Editing a nanobody against a plasmid stabilization protein from Cyanophyceae

Target, the plasmid stabilization protein: MSNYSLTDQAIEDINEICDYLSNFNLDSATEFLNSIENKCQFLAQFPNMGRSYAELLPELRGISVNPYIIFYRLIKDDVEIIRVVNGYRNIESLFSESDI

Starting binder, a nanobody (VHH): EVKLVESGGGLVQPGGSLRLSCAASGRTRHIVIMGWYRQTPGKQRDLVAGIGSKGGTNYGDSVKGRFTISRDNTKNTVYLQMNSLKPEDTAVYYCAARRITRRAVGGPLYWGQGTQVTVSS

Co-folded model of the target and the binder:
């Protein structure tokens, strides 16, 4: 059975993006949430479809939902969503300062 | 689960004002969007106004400048101040909310039962 879960930081990432998008167009915020959900369900079914980001953290993987990247890892049979961030950010600084 | 209860609807003359309220109860943690939609018979529900958890707001084009959405996070309540009402604003107004959980980003959209707003002479 497909399962994914979000860390506290991933929830906050999504909340921040959603609030930002709400300033411009609520439909965009809604589409963002739907796109993230669809991709997370996809990852639960096909956890290895994302590329490896092991250079940033051991076992870290990532998959695009343009312009965002979903960072995740595998825990047993589950996908744990670690971060959801704009792909234009300095990704390396996220993991060198924020830990997990 | 989240339960949404609307109030404040009624009959009003053109040019008048109404204030709708929507109180959320139950599992209200991480409600990321709240908003108001409206529906006339035979048509789809239209977005009237939305508000994010940190105060980002958006309005449908037909209500900009006349309607104001606000949110009181201590009461888990969203408000819609409707000024300069027109007959075209007549509709059932629905409160809606979306929350995130650890296992669902695109969880169900919660809806209230709706409150009737009628603008007529």
């Amino acid at each position: 059975m497909s399962n994914y879960s979000l860390t506290d930081q991933a929830i906050e990432d999504i909340n921040e993006i959603c609030d930002y998008l709400s300033n411009f167009n609520l439909d965009s915020a809604t589409e963002f949430l739907n796109s993230i959900e669809n991709k997370c369900q996809f990852l639960a079914q096909f956890p290895n479809m994302g590329r490896s980001y092991a250079e940033l953290l051991p076992e870290l993987r990532g998959i695009s939902v343009n312009p965002y990247i979903i960072f995740y890892r595998l825990i047993k049979d589950d996908v744990e969503i670690i971060r959801v961030v704009n792909g234009y950010r300095n990704i390396e600084s996220l993991f060198s300062e924020s830990d997990i | 689960e989240v339960k949404l209860v609307e109030s404040g609807g009624g009959l009003v003359q053109p040019g008048g004002s109404l204030r709708l309220s929507c109180a959320a109860s139950g599992r209200t943690r991480h409600i990321v969007i709240m908003g108001w939609y409206r529906q006339t018979p035979g048509k789809q529900r239209d977005l009237v106004a939305g508000i994010g958890s940190k105060g980002g707001t958006n309005y449908g084009d037909s209500v900009k400048g006349r309607f104001t959405i606000s949110r009181d996070n201590t009461k888990n309540t969203v408000y819609l101040q409707m000024n300069s009402l027109k007959p075209e604003d007549t509709a059932v107004y629905y409160c809606a909310a979306r929350r995130i959980t650890r296992r669902a980003v695109g969880g169900p959209l919660y809806w209230g039962q709706g409150t009737q707003v009628t603008v007529s002479s």

The site is mostly helical. Target I11, I14, C18, L26, L33 and I36 offer a hydrophobic surface, accompanied by polar residues such as E12, N15, E16, D19 and E37. A short target strand at Y4 to L6 offers backbone hydrogen bonding. Numbering is sequential along each chain and follows no antibody scheme.

In the starting binder, CDR1 rests on target I11, N15, C18 and L26. CDR2 faces the acidic residues around target D19, and CDR3 reaches the strand and target L33 to E37.

All structures and outcomes here come from computation, and no affinity has been measured. A script chooses the edits, and each mutant is compared with the parent, meaning the best design so far.

1. H30L+G52S+N58A+R102M makes predicted binding much weaker. In the parent, binder H30 lies against target I11, G52 grazes target D19 and S22, and N58 hydrogen-bonds to the backbone of target F24. Binder R102 pairs with the backbone of target L6 and forms a salt bridge with target D8, which methionine cannot do. The mutant has no reliably modelled pose, so the loss cannot be traced to any one edit. The parent stays.

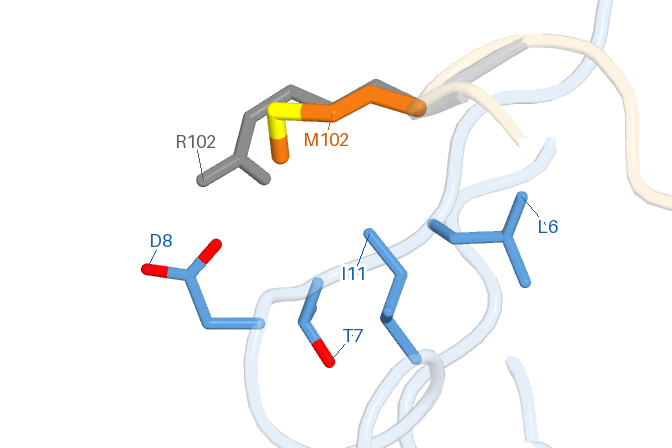
R102M is shown near target L6, T7, D8 and I11, with the old side chain gray, the new one orange and target residues blue. These views use one predicted model apiece and draw its polar contacts as dashes; some don't hold up in repeat predictions, and the text doesn't count them.

2. With V105A, predicted binding is stronger. The CDR3 valine touches target L6, I14, L33, I36 and E37. Alanine retains only the I36 packing but keeps the backbone hydrogen bonds to target Y4 and E37, while binder I100 gains contact with target I11 and L33. A smaller side chain may let the rest of the loop settle more comfortably. V105A is carried forward.

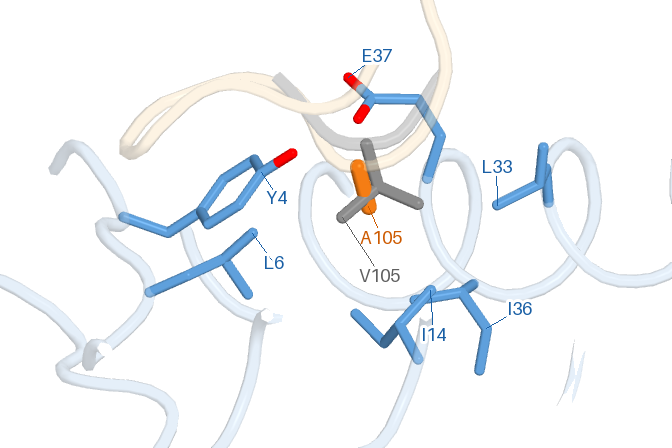
V105A is shown among target Y4, L6, I14, L33, I36 and E37.

3. For K54V+I100L+R102S+G106I, predicted binding is far weaker. The parent's K54 forms salt bridges with target E12 and E16, and its I100 sits against target I11, I14 and L33. The backbones of binder R102 and G106 bond to target L6 and E37, respectively. Lost positive charge or a stiffer loop could each matter, but the mutant cannot be placed with confidence, and none of its edits is kept.

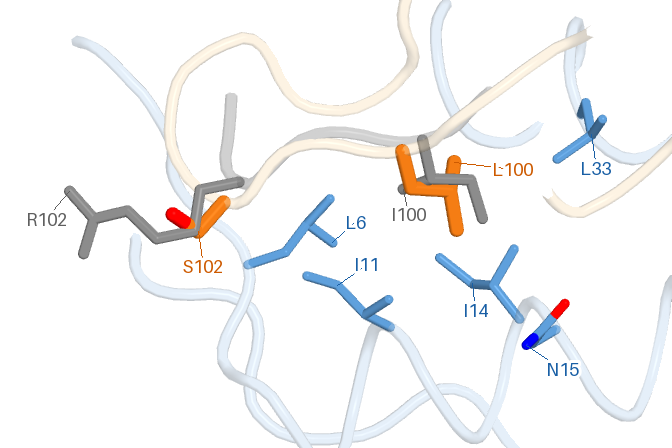
I100L and R102S are shown with target L6, I11, I14, N15 and L33.

4. N58S strengthens predicted binding. In the current parent, this CDR2 asparagine simply leans on target N25. Serine makes a backbone-to-backbone hydrogen bond with target S22 and also bonds to the main chain of target S22 and L26. Its short hydroxyl side chain probably allows a close approach to this stretch of backbone. The new parent carries N58S+V105A.

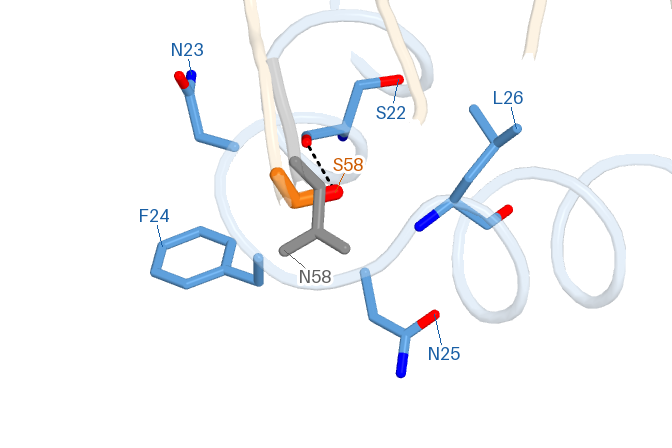
N58S is shown beside target S22 through L26.

5. The mutant H30I+S53H+S58W+R102L has much weaker predicted binding. It replaces the binder side chains that touch target I11, hydrogen-bond to target N15, reach the target backbone at S22 and L26, and pair with target D8. Trading these for bulkier or less polar groups plausibly disrupts the polar network, though no dependable pose is available to show how. The parent is retained.

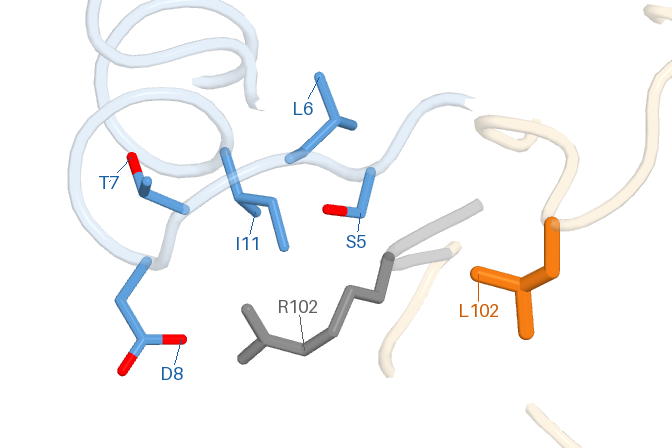
R102L is shown near target S5 through D8 and I11, with the mutant laid onto the parent's pose.

6. A105V restores the starting residue, and predicted binding is weaker. Valine again spreads over target L6, I14, L33, I36 and E37, with the same backbone bonds that alanine makes. This agrees with mutant 2: a side chain that touches more of the target does not necessarily improve the whole interface. Alanine stays.

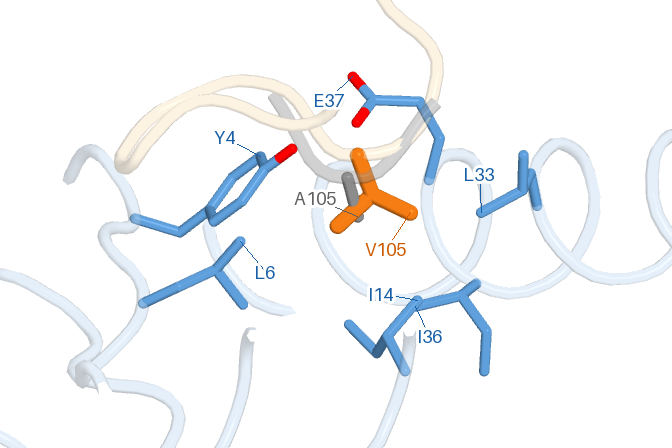
A105V is shown with target Y4, L6, I14, L33, I36 and E37.

7. R98L weakens predicted binding. The CDR3 arginine does two jobs, packing against target L33 and hydrogen-bonding to target N34. Leucine keeps the L33 contact and adds target T30, but has no polar tip. The extra packing apparently fails to make up for the lost hydrogen bond or charge, and R98 is kept.

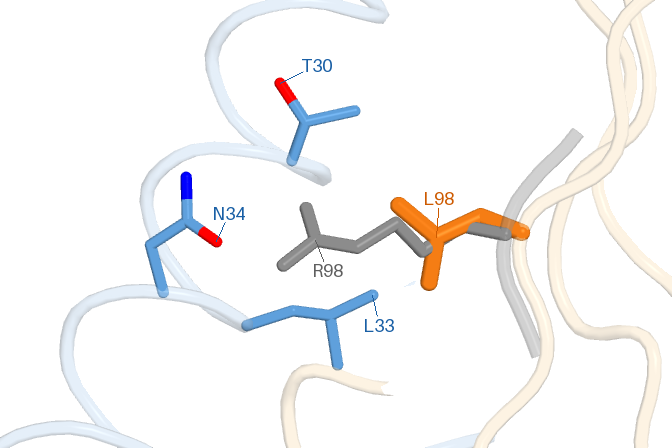
R98L is shown beside target T30, L33 and N34.

8. With G50Q+S58Y+R98K+R103G, predicted binding is much weaker. Binder Y58 lies on target F24 and N25 instead of making serine's hydrogen bonds, and K98 keeps target L33 but loses N34. Binder Q50 and Y37 now touch target L26, while binder I33 loses it. Binder G103 preserves the backbone bond to target Y4. The missing hydrogen bonds and the rearrangement around target L26 are both plausible causes. All four edits are dropped.

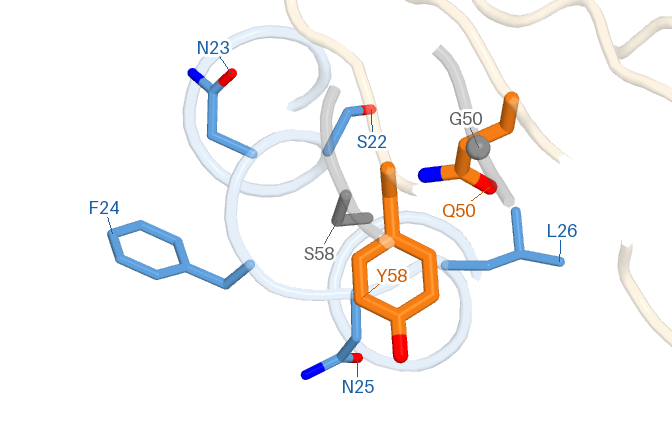
S58Y and G50Q are shown with target S22 through L26.

9. G50W gives weaker predicted binding. The CDR2 glycine hardly reaches target L26, whereas tryptophan presses against it, and binder S58 picks up a contact with target N25. Binder I33 and L47 already cover that leucine in the starting design, so a large ring may crowd an occupied space. Glycine remains.

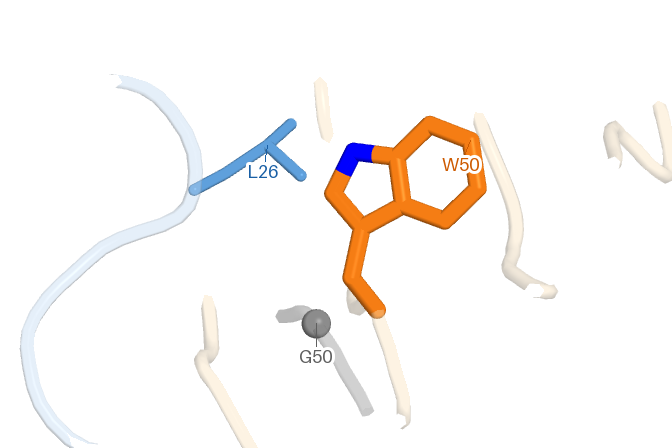
G50W is shown next to target L26.

10. G55H leaves predicted binding about the same. Both residues hydrogen-bond to target D19 through the CDR2 backbone, and the histidine ring adds no contact. An interaction made by the main chain can survive a very different side chain. The edit is not adopted.

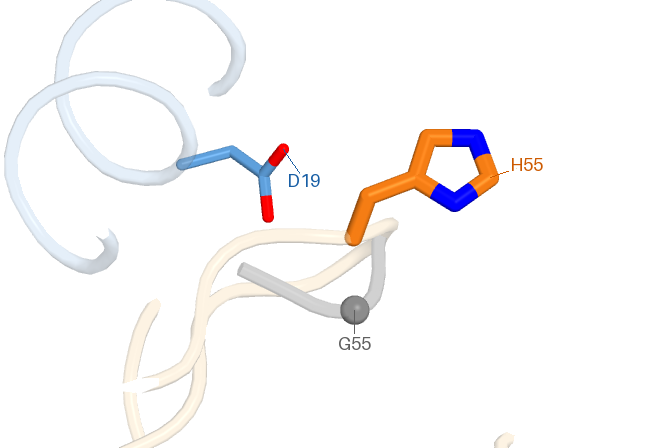
G55H is shown next to target D19.

11. For S53E+K54R+T57Q+S58F, predicted binding is far weaker. Binder E53 still bonds to target N15, and Q57 to target N23. Binder R54 keeps the salt bridge to target E12 but only touches E16. Binder F58 exchanges serine's hydrogen bonds for packing against target F24, N25 and L26. That exchange resembles mutant 8 and is a likely contributor, although the new negative charge near an acidic surface could also hurt. The parent is unchanged.

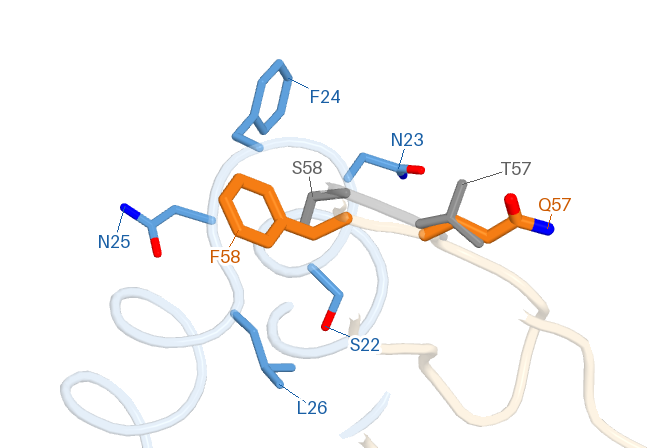
S58F and T57Q are shown with target S22 through L26.

12. For K54Y+T57S+R103S+P108T, predicted binding is stronger. Binder Y54 gives up lysine's salt bridges, instead hydrogen-bonding to target E12 and lying along target E16 and D19, with the backbone bond to D19 intact. Binder S57 and S103 keep the backbone bonds to target N23 and Y4, and position 108 makes no lasting contact before or after. Elsewhere, binder I33 gains target C18, while I100 loses target L33 and A105 loses target I36. Tyrosine's ring and hydroxyl may suit this helix face, but no mutant isolates its effect. All four edits pass into the parent.

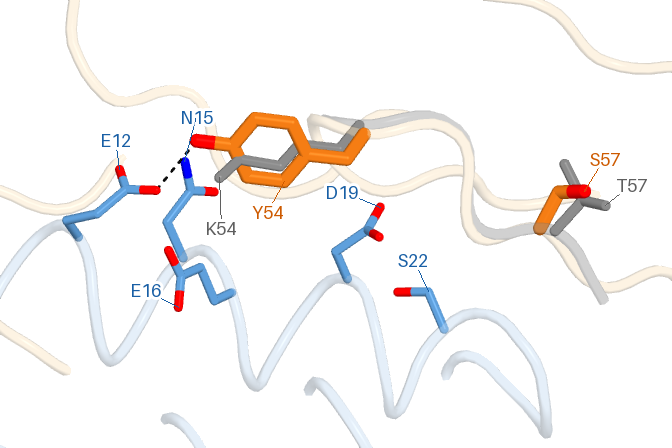
K54Y and T57S are shown with target E12, N15, E16, D19 and S22.

13. A105Y makes predicted binding weaker. In this parent, alanine touches target L6 and holds target Y4 and E37 through its backbone. Tyrosine only brushes Y4, and binder S103 also loses its bond to that residue. The ring seems too large to fit without displacing the loop. New contacts from binder R98 to target E37 and binder S58 to target N25 do not compensate, and the edit is discarded.

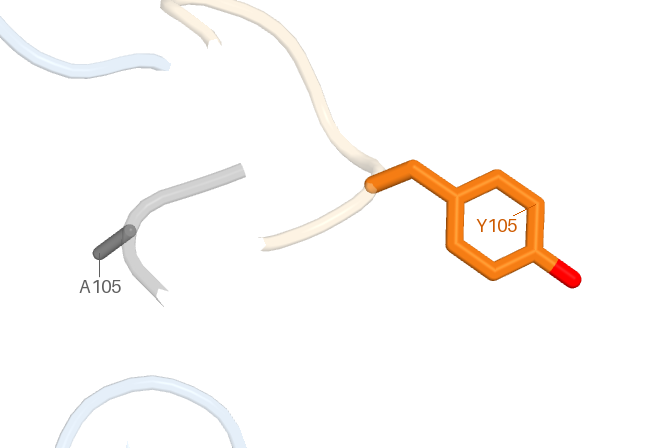
A105Y is shown with the parent laid onto the mutant's pose and no target residue near enough to draw.

14. After A104N, predicted binding is essentially unchanged. The CDR3 alanine skims target Y4 and E37, while asparagine makes a backbone hydrogen bond to Y4. The contacts do not explain why this added bond brings no clear benefit. The parent keeps A104.

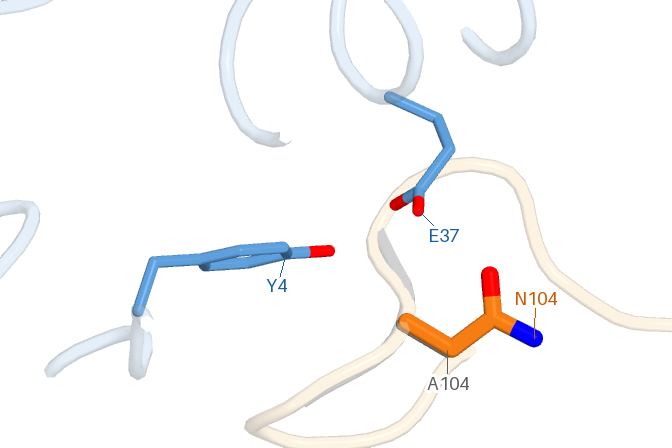
A104N is shown near target Y4 and E37.

15. With A105H, predicted binding is weaker. Histidine makes no stable contact with the target, and binder S103 and G106 lose their backbone bonds to target Y4 and E37. Binder V32 and I33 gain contact with target L33, and R98 forms a salt bridge with target E37. As with tyrosine, a ring here appears to push the CDR3 tip away from its partners. Alanine is retained.

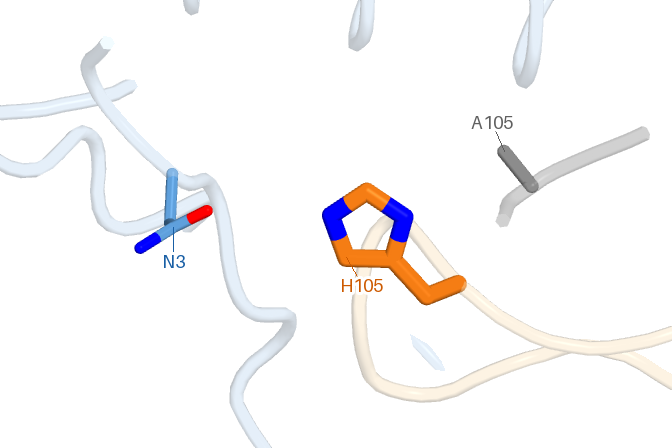
A105H is shown near target N3, with the parent laid onto the mutant's pose.

16. R29D has no clear effect on predicted binding. Neither residue at this CDR1 position holds a contact with the target, which probably explains why even a charge reversal is tolerated. The parent stays as it is.

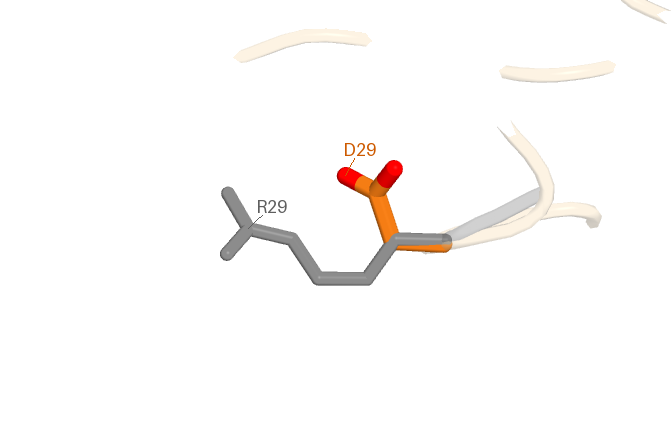
R29D is shown with no target residue close enough to draw.

17. A105V, made on the current parent, leaves predicted binding about the same. Valine keeps the backbone bonds to target Y4 and E37 and packs against target L6, I14, I36 and E37, while binder I100 regains target L33. The same edit is unfavorable in mutant 6, so its cost appears to depend on the surrounding sequence. It is not carried forward.

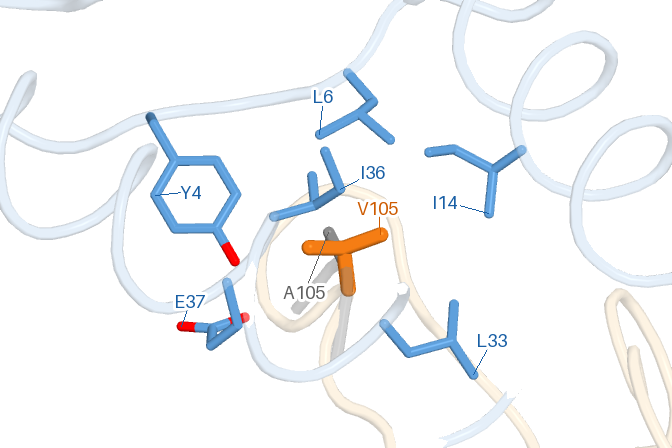
A105V is shown among target Y4, L6, I14, L33, I36 and E37.

The best design overall is mutant 12, which differs from the start by K54Y+T57S+N58S+R103S+V105A+P108T. Its predicted binding is much stronger than that of the starting binder, and its interface is modelled with confidence.

Final binder: EVKLVESGGGLVQPGGSLRLSCAASGRTRHIVIMGWYRQTPGKQRDLVAGIGSYGGSSYGDSVKGRFTISRDNTKNTVYLQMNSLKPEDTAVYYCAARRITRSAAGGTLYWGQGTQVTVSS

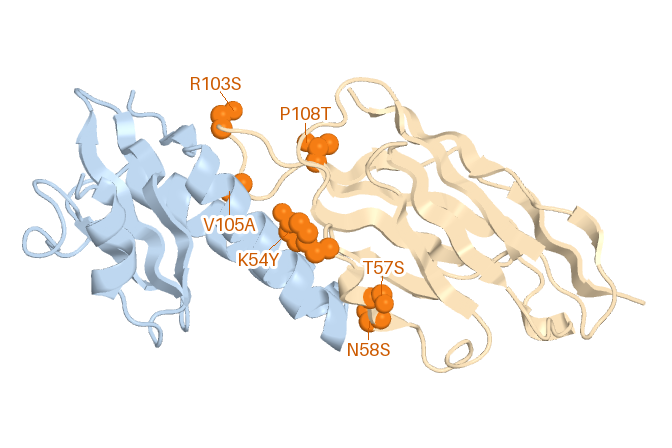
The whole final complex is shown with the target pale blue, the binder pale orange and side chains that differ from the start as orange spheres.

Against this target, the predictions favor hydrophobic packing combined with close backbone hydrogen bonding. Binder H30, I33, L47, R98 and I100 cover target I11, I14, C18, L26, A29 and L33. Of these positions only 98 is tested alone, and there arginine is preferred to leucine.

In CDR2, the favored design bonds to target D19 through the backbone of binder 53 to 56 and to target N15 through S53. Position 58 does best with a small, polar serine that reaches the target's main chain. Tyrosine at 54 fits along the acidic helix face, although its support comes only from a combined mutant.

In CDR3, binder R102 engages target L6 and D8, while the backbone at binder 103, 105 and 106 holds target Y4 and E37. The predictions favor a small side chain at 105: alanine does well, and valine matches it only in the later parent. They argue against rings at 105 and tryptophan in place of G50. Aromatic residues at 58 and replacements of R102 also call for caution, since every mutant carrying one has much weaker predicted binding, though always alongside other edits.